# Designing a minibinder against a NIPSNAP domain protein

The target is a NIPSNAP domain-containing protein from Erythrobacteraceae, and the binder is an 88-residue minibinder.

Target sequence: MNRLTRIALAATALAFAAPLPAHAQDEYPLKGAEWVEITGVSLEDGGGLAYTNWLAGEWRKRMDYAVQQGWIQSYEIWSNTYPRKNESDLWLITRFAEFESDAEFEARNRQMREYMQRSIAQMQAESGDRAKYRTVDSEILAKRLVWRN

Starting binder sequence: SETEEVVAERKIGDFDVNTHIKLTQISDKKAKLEIKGVVRSIETNRFQKGSLEKEVSKDISDEEIEKNVEELANKLIKRYKETINLFV

Co-folded model of the target and the binder:
């Protein structure tokens, strides 16, 4: 008989006392799941093909690698079907379990640069080129809520 | 258990800094300090996020906790300035 079985048996013996009252509700009915980061992107007229080609190539390669490494859980691209004034055209979404430490961030970025065969200088220059046809809008950090049951 | 938590806000330069600070006693003399931080640019409403975890004295002072919060915040602000447009 292992320790867990002996502990369970001892708990059973104590259960001969009158039942304790059930807890009053002291839990909220929603609880947090994963973090969700949402980045809005607005496209200049005529820039959609160039930007979405970049997403299909470099961005997708980064995201797939990050998923494979377990650094993020998933990613999505959402199109704003009827953008209102001052709304983004696209929303880039990533889902992840935990924030990174500084050491994790530095190590993961070195590994990604090696995988992508890109230097920081190359990425800066390429981001500058993209600025000609896309604007990065505001961002949202959210916590997905699920039922506690 | 012996856990203390607080959420704190401050401004550093052009950034709003939000931190969730958790201190969990792990022995008679030691505790685990966990800080989750988000720095948000007031100008752009974009952000960087990160964490810090370390073993500290159970009796760690408020001043030493504040030092760790500022250290994390400054690293995130630097990260924002260096990387914010690289991956989008």
């Amino acid at each position: 008989m292992n320790r867990l079985t002996r502990i369970a048996l001892a708990a059973t013996a104590l259960a001969f006392a009158a039942p304790l009252p059930a807890h009053a509700q002291d839990e909220y009915p929603l609880k947090g799941a994963e973090w969700v980061e949402i980045t809005g992107v607005s496209l200049e007229d005529g820039g959609g093909l160039a930007y979405t080609n970049w997403l299909a190539g470099e961005w997708r390669k980064r995201m797939d690698y990050a998923v494979q490494q377990g650094w993020i859980q998933s990613y999505e691209i959402w199109s704003n079907t009827y953008p209102r004034k001052n709304e983004s055209d696209l929303w880039l979404i990533t889902r992840f379990a935990e924030f990174e430490s500084d050491a994790e961030f530095e190590a993961r970025n070195r590994q990604m640069r090696e995988y992508m065969q890109r230097s920081i200088a190359q990425m800066q220059a390429e981001s500058g080129d993209r600025a000609k046809y896309r604007t990065v809008d505001s961002e949202i950090l959210a916590k997905r809520l699920v039922w506690r049951n | 258990s012996e856990t203390e938590e607080v959420v704190a806000e401050r401004k550093i330069g052009d950034f709003d800094v939000n931190t969730h600070i958790k201190l969990t006693q792990i022995s008679d003399k030691k505790a685990k300090l966990e800080i989750k931080g988000v720095v948000r640019s007031i100008e752009t409403n974009r952000f960087q996020k990160g964490s810090l975890e370390k073993e500290v004295s159970k009796d760690i002072s408020d001043e030493e906790i504040e030092k760790n919060v500022e250290e994390l915040a400054n690293k995130l602000i630097k990260r924002y300035k260096e990387t914010i447009n690289l991956f989008v």

Every structure and every binding outcome described here is computed; nothing has been measured.

## The binder's third and fourth strands

If A8I + K36R + F47L is introduced into the binder, binding to the target is predicted to improve. Position 8 is in the first strand, where the alanine has no steady contact and the isoleucine just reaches target A13. In the third strand, K36 lies against target F99, and R36 covers both W35 and F99. In the fourth strand, F47 touches target E37, E139, I140 and L141. L47 keeps only E139, along with the hydrogen bond from its backbone to that residue. Arginine's broad charged group often sits well on aromatic rings, which may help at position 36, but the three changes arrive together and none can be credited alone. All three carry forward as the current lead.

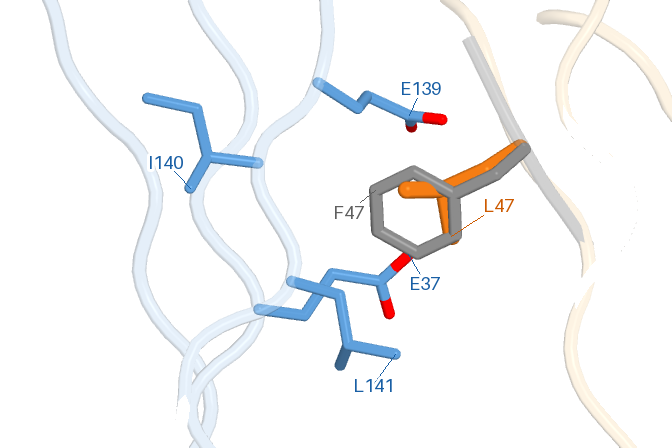
Close-up of F47L, with the old binder laid onto the new pose: old side chain gray, new one orange, and target residues E37, E139, I140 and L141 blue. In every panel, a dashed line is a polar contact in that particular model; the text goes by what most predictions agree on, which may be fewer bonds.

The likely effect of V7N + G37S + N45K is that binding gets neither stronger nor weaker. V7, in the first strand, has no steady contact with the target, and neither does N7. G37, in the third strand, only brushes target F99, as does S37. N45, in the fourth strand, sits against target S138 and pairs backbone to backbone with E139; K45 does both as well. With the contacts unchanged, a level result is unsurprising. The current lead stays as it was.

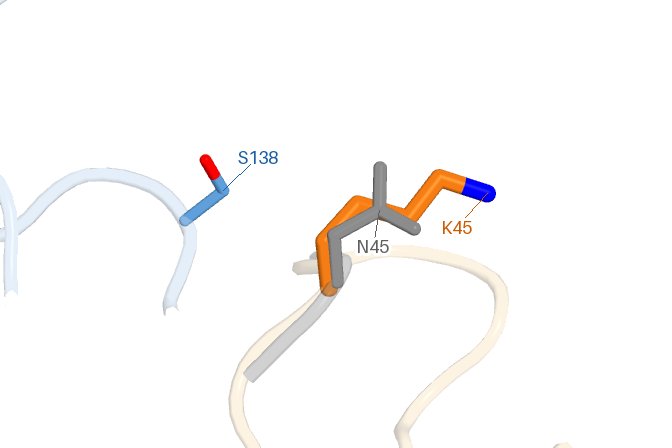
Close-up of N45K in the binder's fourth strand, with target residue S138.

## From the target's N-terminal helix to E37

E9K + N18L + D62P likely leaves complex formation unaffected. K9, in the first strand, gains only faint contact with target L14, A15 and F16, and L18, in the second strand, finds nothing steady. P62, at the start of the binder's helix, now rests on target R3 and I7. Nearby, binder E4 forms a salt bridge with R3, while L23 and I65 lie against the same residue. These additions bring no predicted gain, perhaps because they sit at the margin of the interface. The current lead is kept.

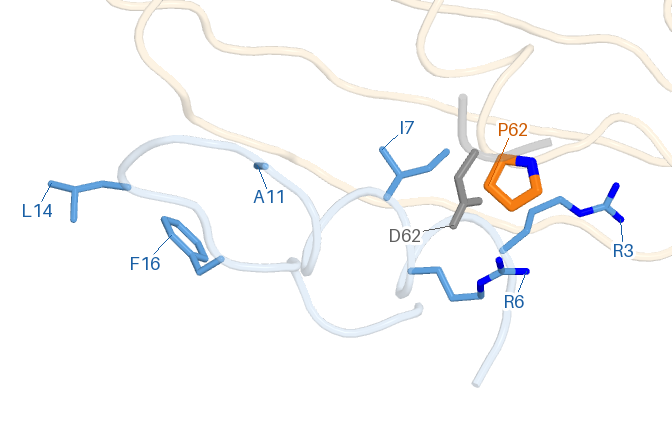
Close-up of D62P in the binder, with target residues R3, R6, I7, A11, L14 and F16.

Carrying L47S + K49Y + S51K + F87R, the binder is probably a weaker binder than the current lead. Three of these positions are in the fourth strand. S47 keeps the backbone hydrogen bond to target E139 but loses the side-chain contact. K49 holds a salt bridge with target E37 and lies against F96, F99 and L141; Y49 still touches them all, but has only a hydrogen bond to E37. K51 reaches E98 and E100, giving up the serine's side-chain hydrogen bonds to the target backbone. In the C-terminal tail, R87 replaces an aromatic ring lightly touching W54, W59 and M123. Losing the positive charge opposite E37 is a plausible part of the cost, though four changes share it. None is carried forward.

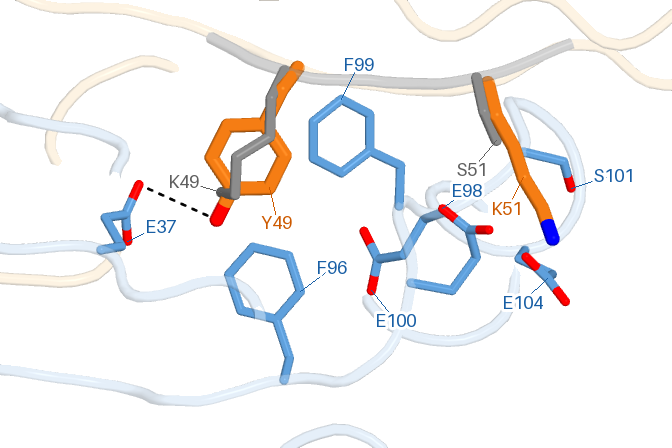
Close-up of S51K and K49Y in the binder, with target residues E37, F96, E98, F99, E100, S101 and E104.

When V6T + I21Y + E66L + E82R is modeled, the complex with the target is predicted to be destabilized. V6, in the first strand, rests on target A15, and T6 loses that contact. Y21, in the second strand, and L66, in the helix, have no steady contact, like the residues they replace. R82, further along the helix, gains a salt bridge with target E106. The binder also shifts in its modeled position, and V38 comes away from target L141. The new charge pair evidently does not make up for the rest, and the contacts do not show which change is responsible. The current lead stands.

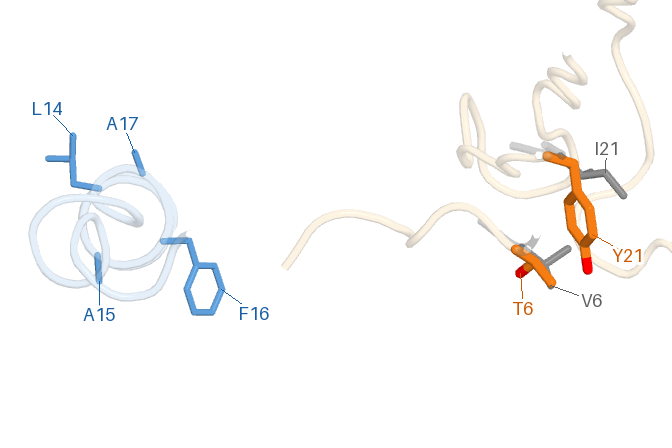
Close-up of V6T and I21Y in the binder, with target residues L14, A15, F16 and A17.

## Charged contacts at E139, E37 and D102

If R36K + R46E + S51T + D62M is introduced into the binder, binding to the target is predicted to weaken greatly. In the current lead, R36 lies against target W35 and F99, R46 forms a salt bridge with E139, and S51 hydrogen-bonds to the backbone of F99, E100 and S101. D62 has no steady contact. The model finds no reliable placement for the new version, so its contacts cannot be read. R46E sets a negative charge where the partner, E139, is already negative, which is a likely source of trouble. The set is dropped.

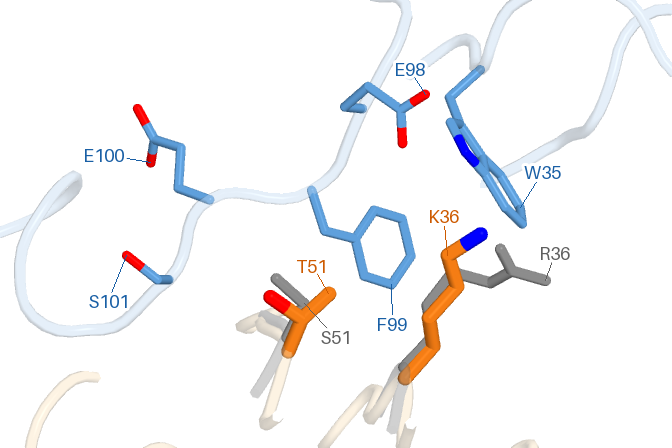
Close-up of S51T and R36K in the binder, with target residues W35, E98, F99, E100 and S101.

The likely effect of K49I + R79G + V88E is that binding gets much weaker. K49 pairs with target E37. R79, in the helix, pairs with target D102 and lies against F105. V88, the last residue, sits against target L92 and V136 while its backbone hydrogen-bonds to R130 and R134. The first two changes remove positive charges facing acidic residues, and the third puts a charge beside greasy ones. Any of these could hurt, and with no dependable pose they cannot be separated. The current lead is unchanged.

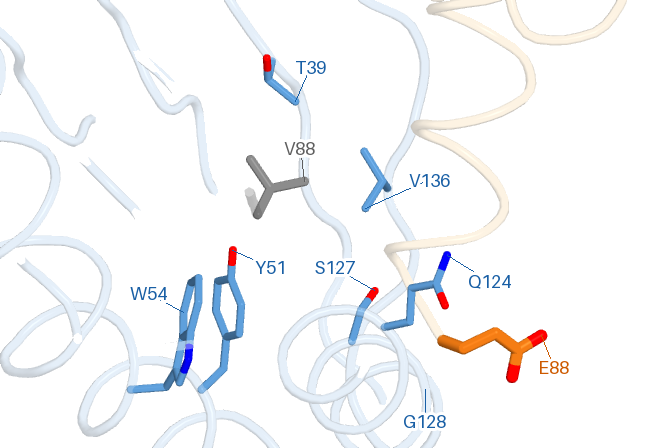
Close-up of V88E, with the variant laid onto the earlier design's pose, and target residues T39, Y51, W54, Q124, S127, G128 and V136.

R36K + R46E + L47Q likely disfavors complex formation, and by a wide margin. R36K and R46E appear together once more, now with a polar side chain at position 47, where the leucine rests on target E139. Again the modeled complex does not settle into a trustworthy arrangement. The clash of like charges between E46 and target E139 remains the simplest inference, though no round tests R46E alone. The current lead continues.

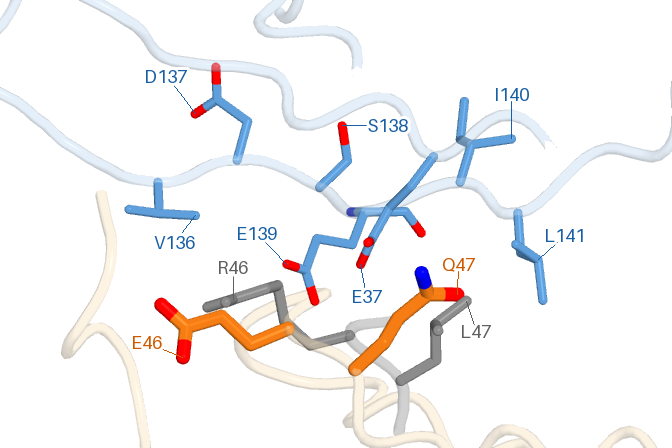
Close-up of L47Q and R46E in the binder, with target residues E37, V136, D137, S138, E139, I140 and L141.

Carrying G37I + K49N + E66D, the binder is probably a far weaker binder than the current lead. G37 only grazes target F99, and E66, in the helix, has no steady contact. K49 is the residue with substantial work to do, bridging to target E37 and lying along F96, F99 and L141. Asparagine is shorter and uncharged, so it cannot form that salt bridge. Bulk at position 37 may also matter, and the uncertain pose leaves this open. None of the three is kept.

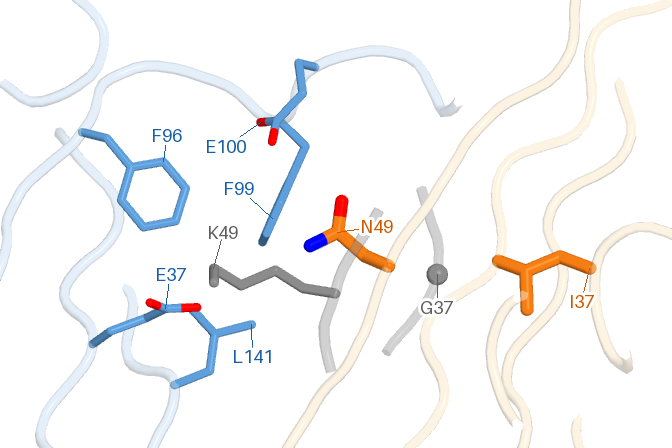
Close-up of K49N and G37I in the binder, with target residues E37, F96, F99, E100 and L141.

## The target's E139 strand and the binder's tail

When N45F + E66D + F87Y is modeled, the complex with the target is predicted to be destabilized. F45 keeps the contact with target S138 and the backbone pairing with E139, and D66 touches nothing steadily. Y87, in the tail, rests on target M123 but loses the light contacts F87 has with W54, W59, R62 and N109. S51 also loses its side-chain hydrogen bond to the F99 backbone, while D62 gains a salt bridge with target R6. Tyrosine's added polar group may suit this largely nonpolar spot less well, but the evidence is shared among three changes. The current lead stays.

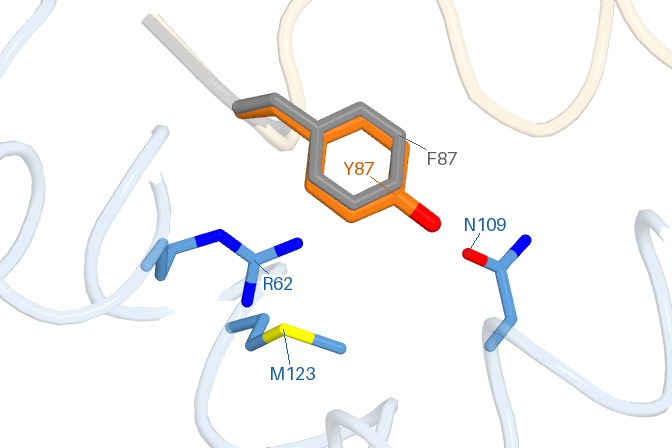
Close-up of F87Y in the binder's tail, with target residues R62, N109 and M123.

If K49H + G50V + V88Q is introduced into the binder, binding to the target is predicted to weaken greatly. Histidine is at best partly charged, so it is a poorer partner for target E37 than lysine. G50, beside it in the fourth strand, just touches target F99 and E100, and valine adds bulk there. Q88 puts a polar group where the valine meets L92 and V136. The pose is unreliable, so the loss cannot be divided among them. The current lead is retained.

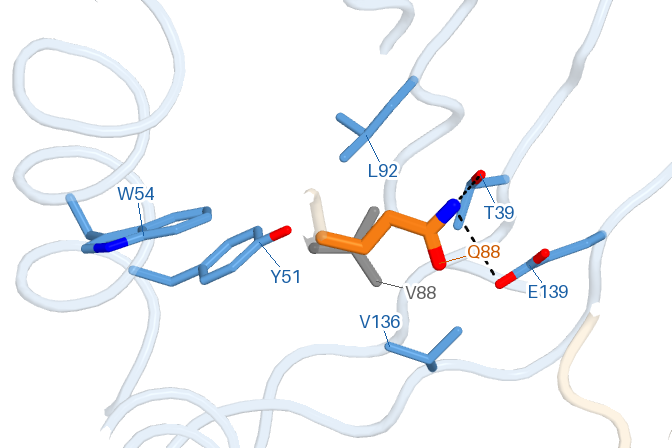
Close-up of V88Q in the binder's tail, with target residues T39, Y51, W54, L92, V136 and E139.

The likely effect of E5L + N45F + R46W is that binding gets much weaker. E5, in the first strand, barely meets target F16. R46 contacts target V136, S138 and E139 and forms the salt bridge with E139. Tryptophan is large and carries no charge, so that salt bridge is gone, which is the clearest candidate for the loss. The model offers no firm pose to confirm it. The current lead is unaltered.

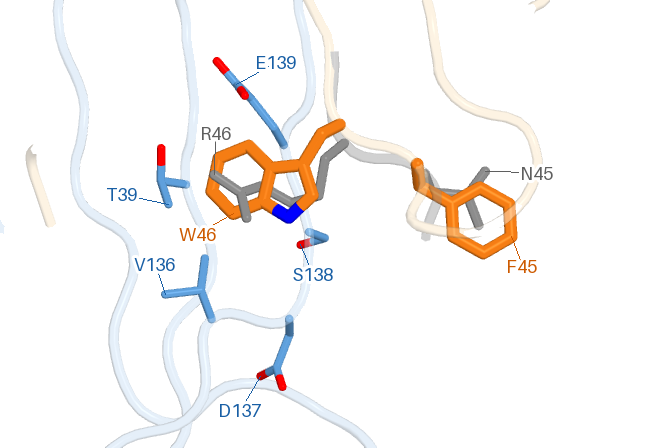
Close-up of R46W and N45F in the binder, with target residues T39, V136, D137, S138 and E139.

## The binder's first strand and the target's N-terminal segment

E4K + E5S + L23F + G50F likely disfavors complex formation, again by a wide margin. K4 and S5 lose the glutamates' faint contact with target F16, and F23, in the second strand, makes no steady contact. F50 still brushes F99 and E100. The binder moves, however: R36 leaves target W35, and V38 leaves both F99 and L141. K75 gains a salt bridge with D102, and F87 settles on M123. A large ring in place of glycine at position 50 may push the strand out of place, though the other changes could contribute. The current lead remains.

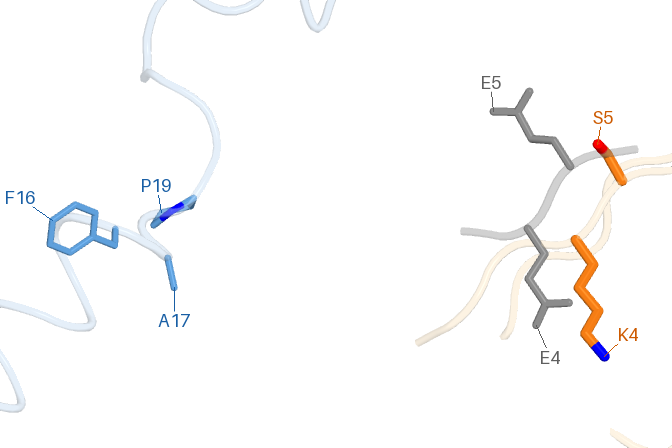
Close-up of E4K and E5S in the binder, with target residues F16, A17 and P19.

Carrying E5I + I8M + L47T + K49Q, the binder is probably a far weaker binder than the current lead. The first two sites have only slight contact, with target F16 and A13. L47 and K49 sit at the heart of the fourth strand, against E139 and E37. Glutamine is polar but uncharged, so the salt bridge to E37 cannot form, a likely contributor. No confident arrangement emerges to settle the matter. The set is not carried forward.

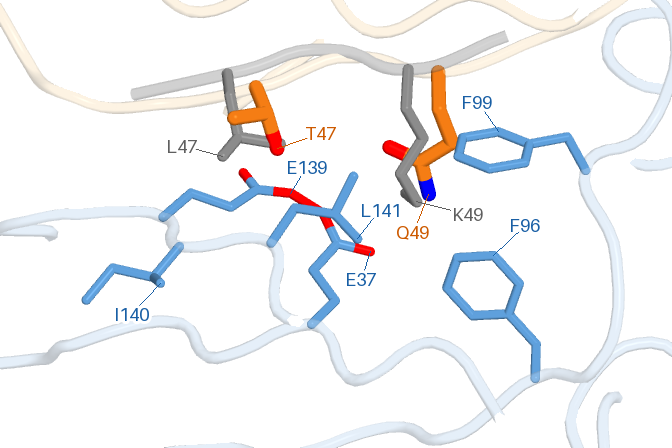
Close-up of K49Q and L47T in the binder, with target residues E37, F96, F99, E139, I140 and L141.

When E4D + I8V + L23E is modeled, the complex with the target is predicted to be essentially unaffected. D4 hydrogen-bonds to target N2 and touches L4, V8 rests on A8, and E23 forms a salt bridge with R3. D62 also pairs with target R6, and I65 meets R3. Acidic side chains suit this basic stretch of the target, yet the extra contacts bring no predicted benefit, perhaps because they are too exposed to count for much. The current lead is kept.

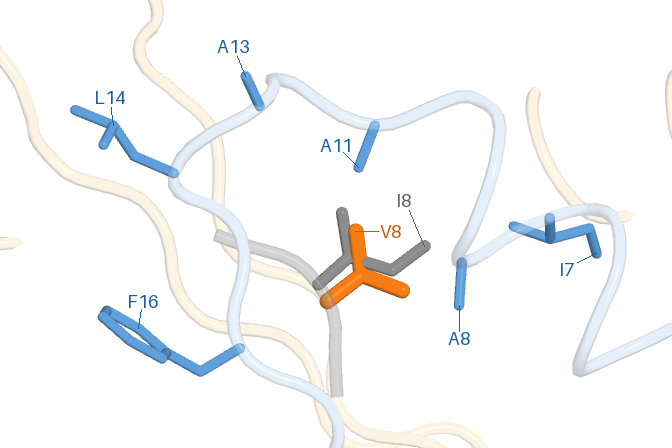
Close-up of I8V in the binder's first strand, with target residues I7, A8, A11, A13, L14 and F16.

If V6S + I8V + D62S is introduced into the binder, binding to the target is predicted to stay about the same. S6 trades target A15 for L4, V8 lies against I7 and A8, and S62 touches R3 and I7. Binder E4 pairs with R3, and R40, in the third strand, hydrogen-bonds to the backbone of E139. One small side chain replaces another at the first two sites, which fits a level outcome. The current lead does not change.

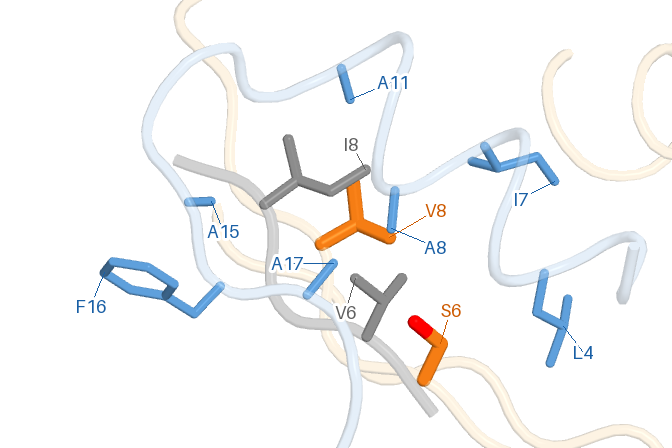
Close-up of I8V and V6S in the binder, with target residues L4, I7, A8, A11, A15, F16 and A17.

## The central strands and the helix facing D102

The likely effect of V38I + L47W + N85H is that binding gets much weaker. V38, in the third strand, lies against target F99 and L141. L47 sits on E139. N85, in the tail, touches V136 while its backbone hydrogen-bonds to S127 and R134. All three replacements are larger, and tryptophan adds the most bulk, so crowding is a reasonable guess. No reliable pose is available to test it. The current lead is preserved.

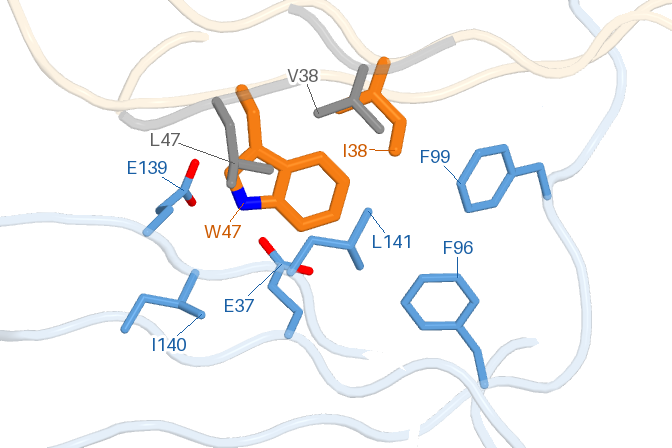
Close-up of L47W and V38I in the binder, with target residues E37, F96, F99, E139, I140 and L141.

G37S + N45D + K75A + R79Q likely favors complex formation. S37 still only grazes target F99, and D45 keeps the contact with S138 and the backbone pairing with E139. In the helix, A75 stays against target D102, and Q79 replaces a salt bridge to D102 with a hydrogen bond while still touching F105. R40 gains a hydrogen bond to the backbone of E139, and T83 meets F105. Against that, V38 leaves L141, S51 loses its hydrogen bond to the S101 backbone, and E82 lies near E106, a like charge. The contacts do not clearly explain the gain; they suggest only that D102 can be satisfied without a full charge pair. All four changes join the current lead.

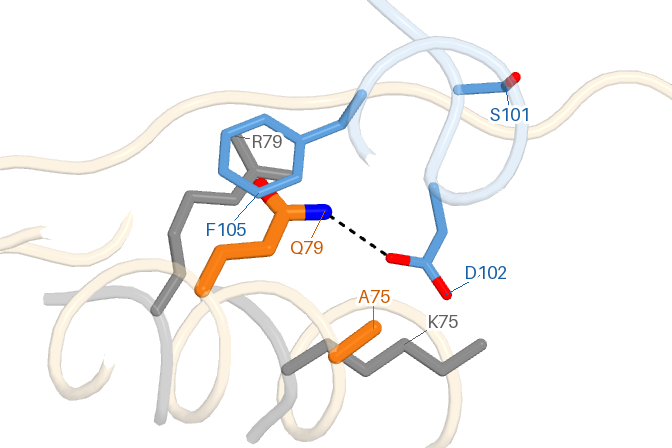
Close-up of R79Q and K75A in the binder's helix, with target residues S101, D102 and F105.

This is the overall best design, predicted to bind better than the start. It carries A8I, K36R, G37S, N45D, F47L, K75A and R79Q.

Final binder sequence: SETEEVVIERKIGDFDVNTHIKLTQISDKKAKLEIRSVVRSIETDRLQKGSLEKEVSKDISDEEIEKNVEELANALIKQYKETINLFV

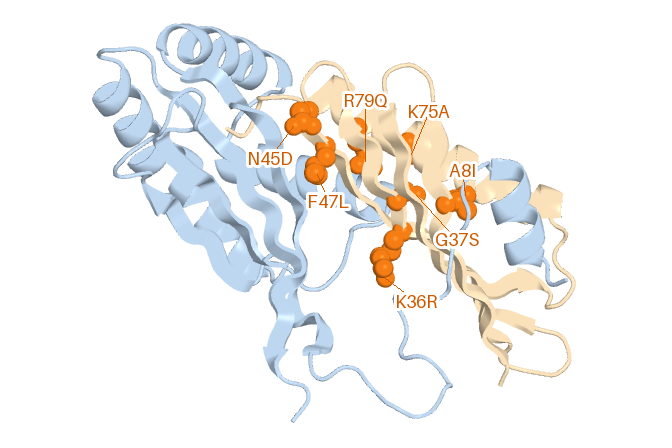
The whole final complex, with the target pale blue, the binder pale orange, and the side chains that differ from the start shown as orange spheres.

## What this target wants from a binder

The predictions favor a positively charged fourth strand. Lysine at position 49 faces target E37 among F96, F99 and L141, and all five replacements (Y, I, N, H and Q) fall in weaker designs. Arginine at position 46 faces E139, and both glutamate and tryptophan there coincide with large losses. Because these changes always come with others, the pattern is strong but not proof for either site.

Between them, position 47 favors leucine: serine, glutamine, threonine and tryptophan all appear in weaker sets. Position 50 favors glycine, since valine and phenylalanine both accompany large losses. Position 51 is best left as serine, whose side chain hydrogen-bonds to the target backbone near F99. Position 45 accepts lysine or aspartate, while phenylalanine appears only in weaker designs.

In the third strand, arginine at 36 suits W35 and F99, and valine at 38 suits F99. In the tail, the predictions favor a nonpolar residue at 88, beside V136, and phenylalanine at 87. Polar or charged substitutes at these two sites occur only in losing combinations.

Facing D102, the helix does not need its original positive charges: alanine at 75 and glutamine at 79 belong to the best design, although glycine at 79 sits in a much weaker one. E82, close to target E106, looks like a weak point, but the one arginine tried there came in a losing set, so that remedy is unproven.

Contacts with the target's N-terminal helix, made from positions 4, 6, 8, 23 and 62, appear to matter less, as several rearrangements there leave predicted binding level. Above all, the predictions advise against removing or reversing the charges at 46 and 49, and against adding bulk at 50, in pursuit of gains elsewhere.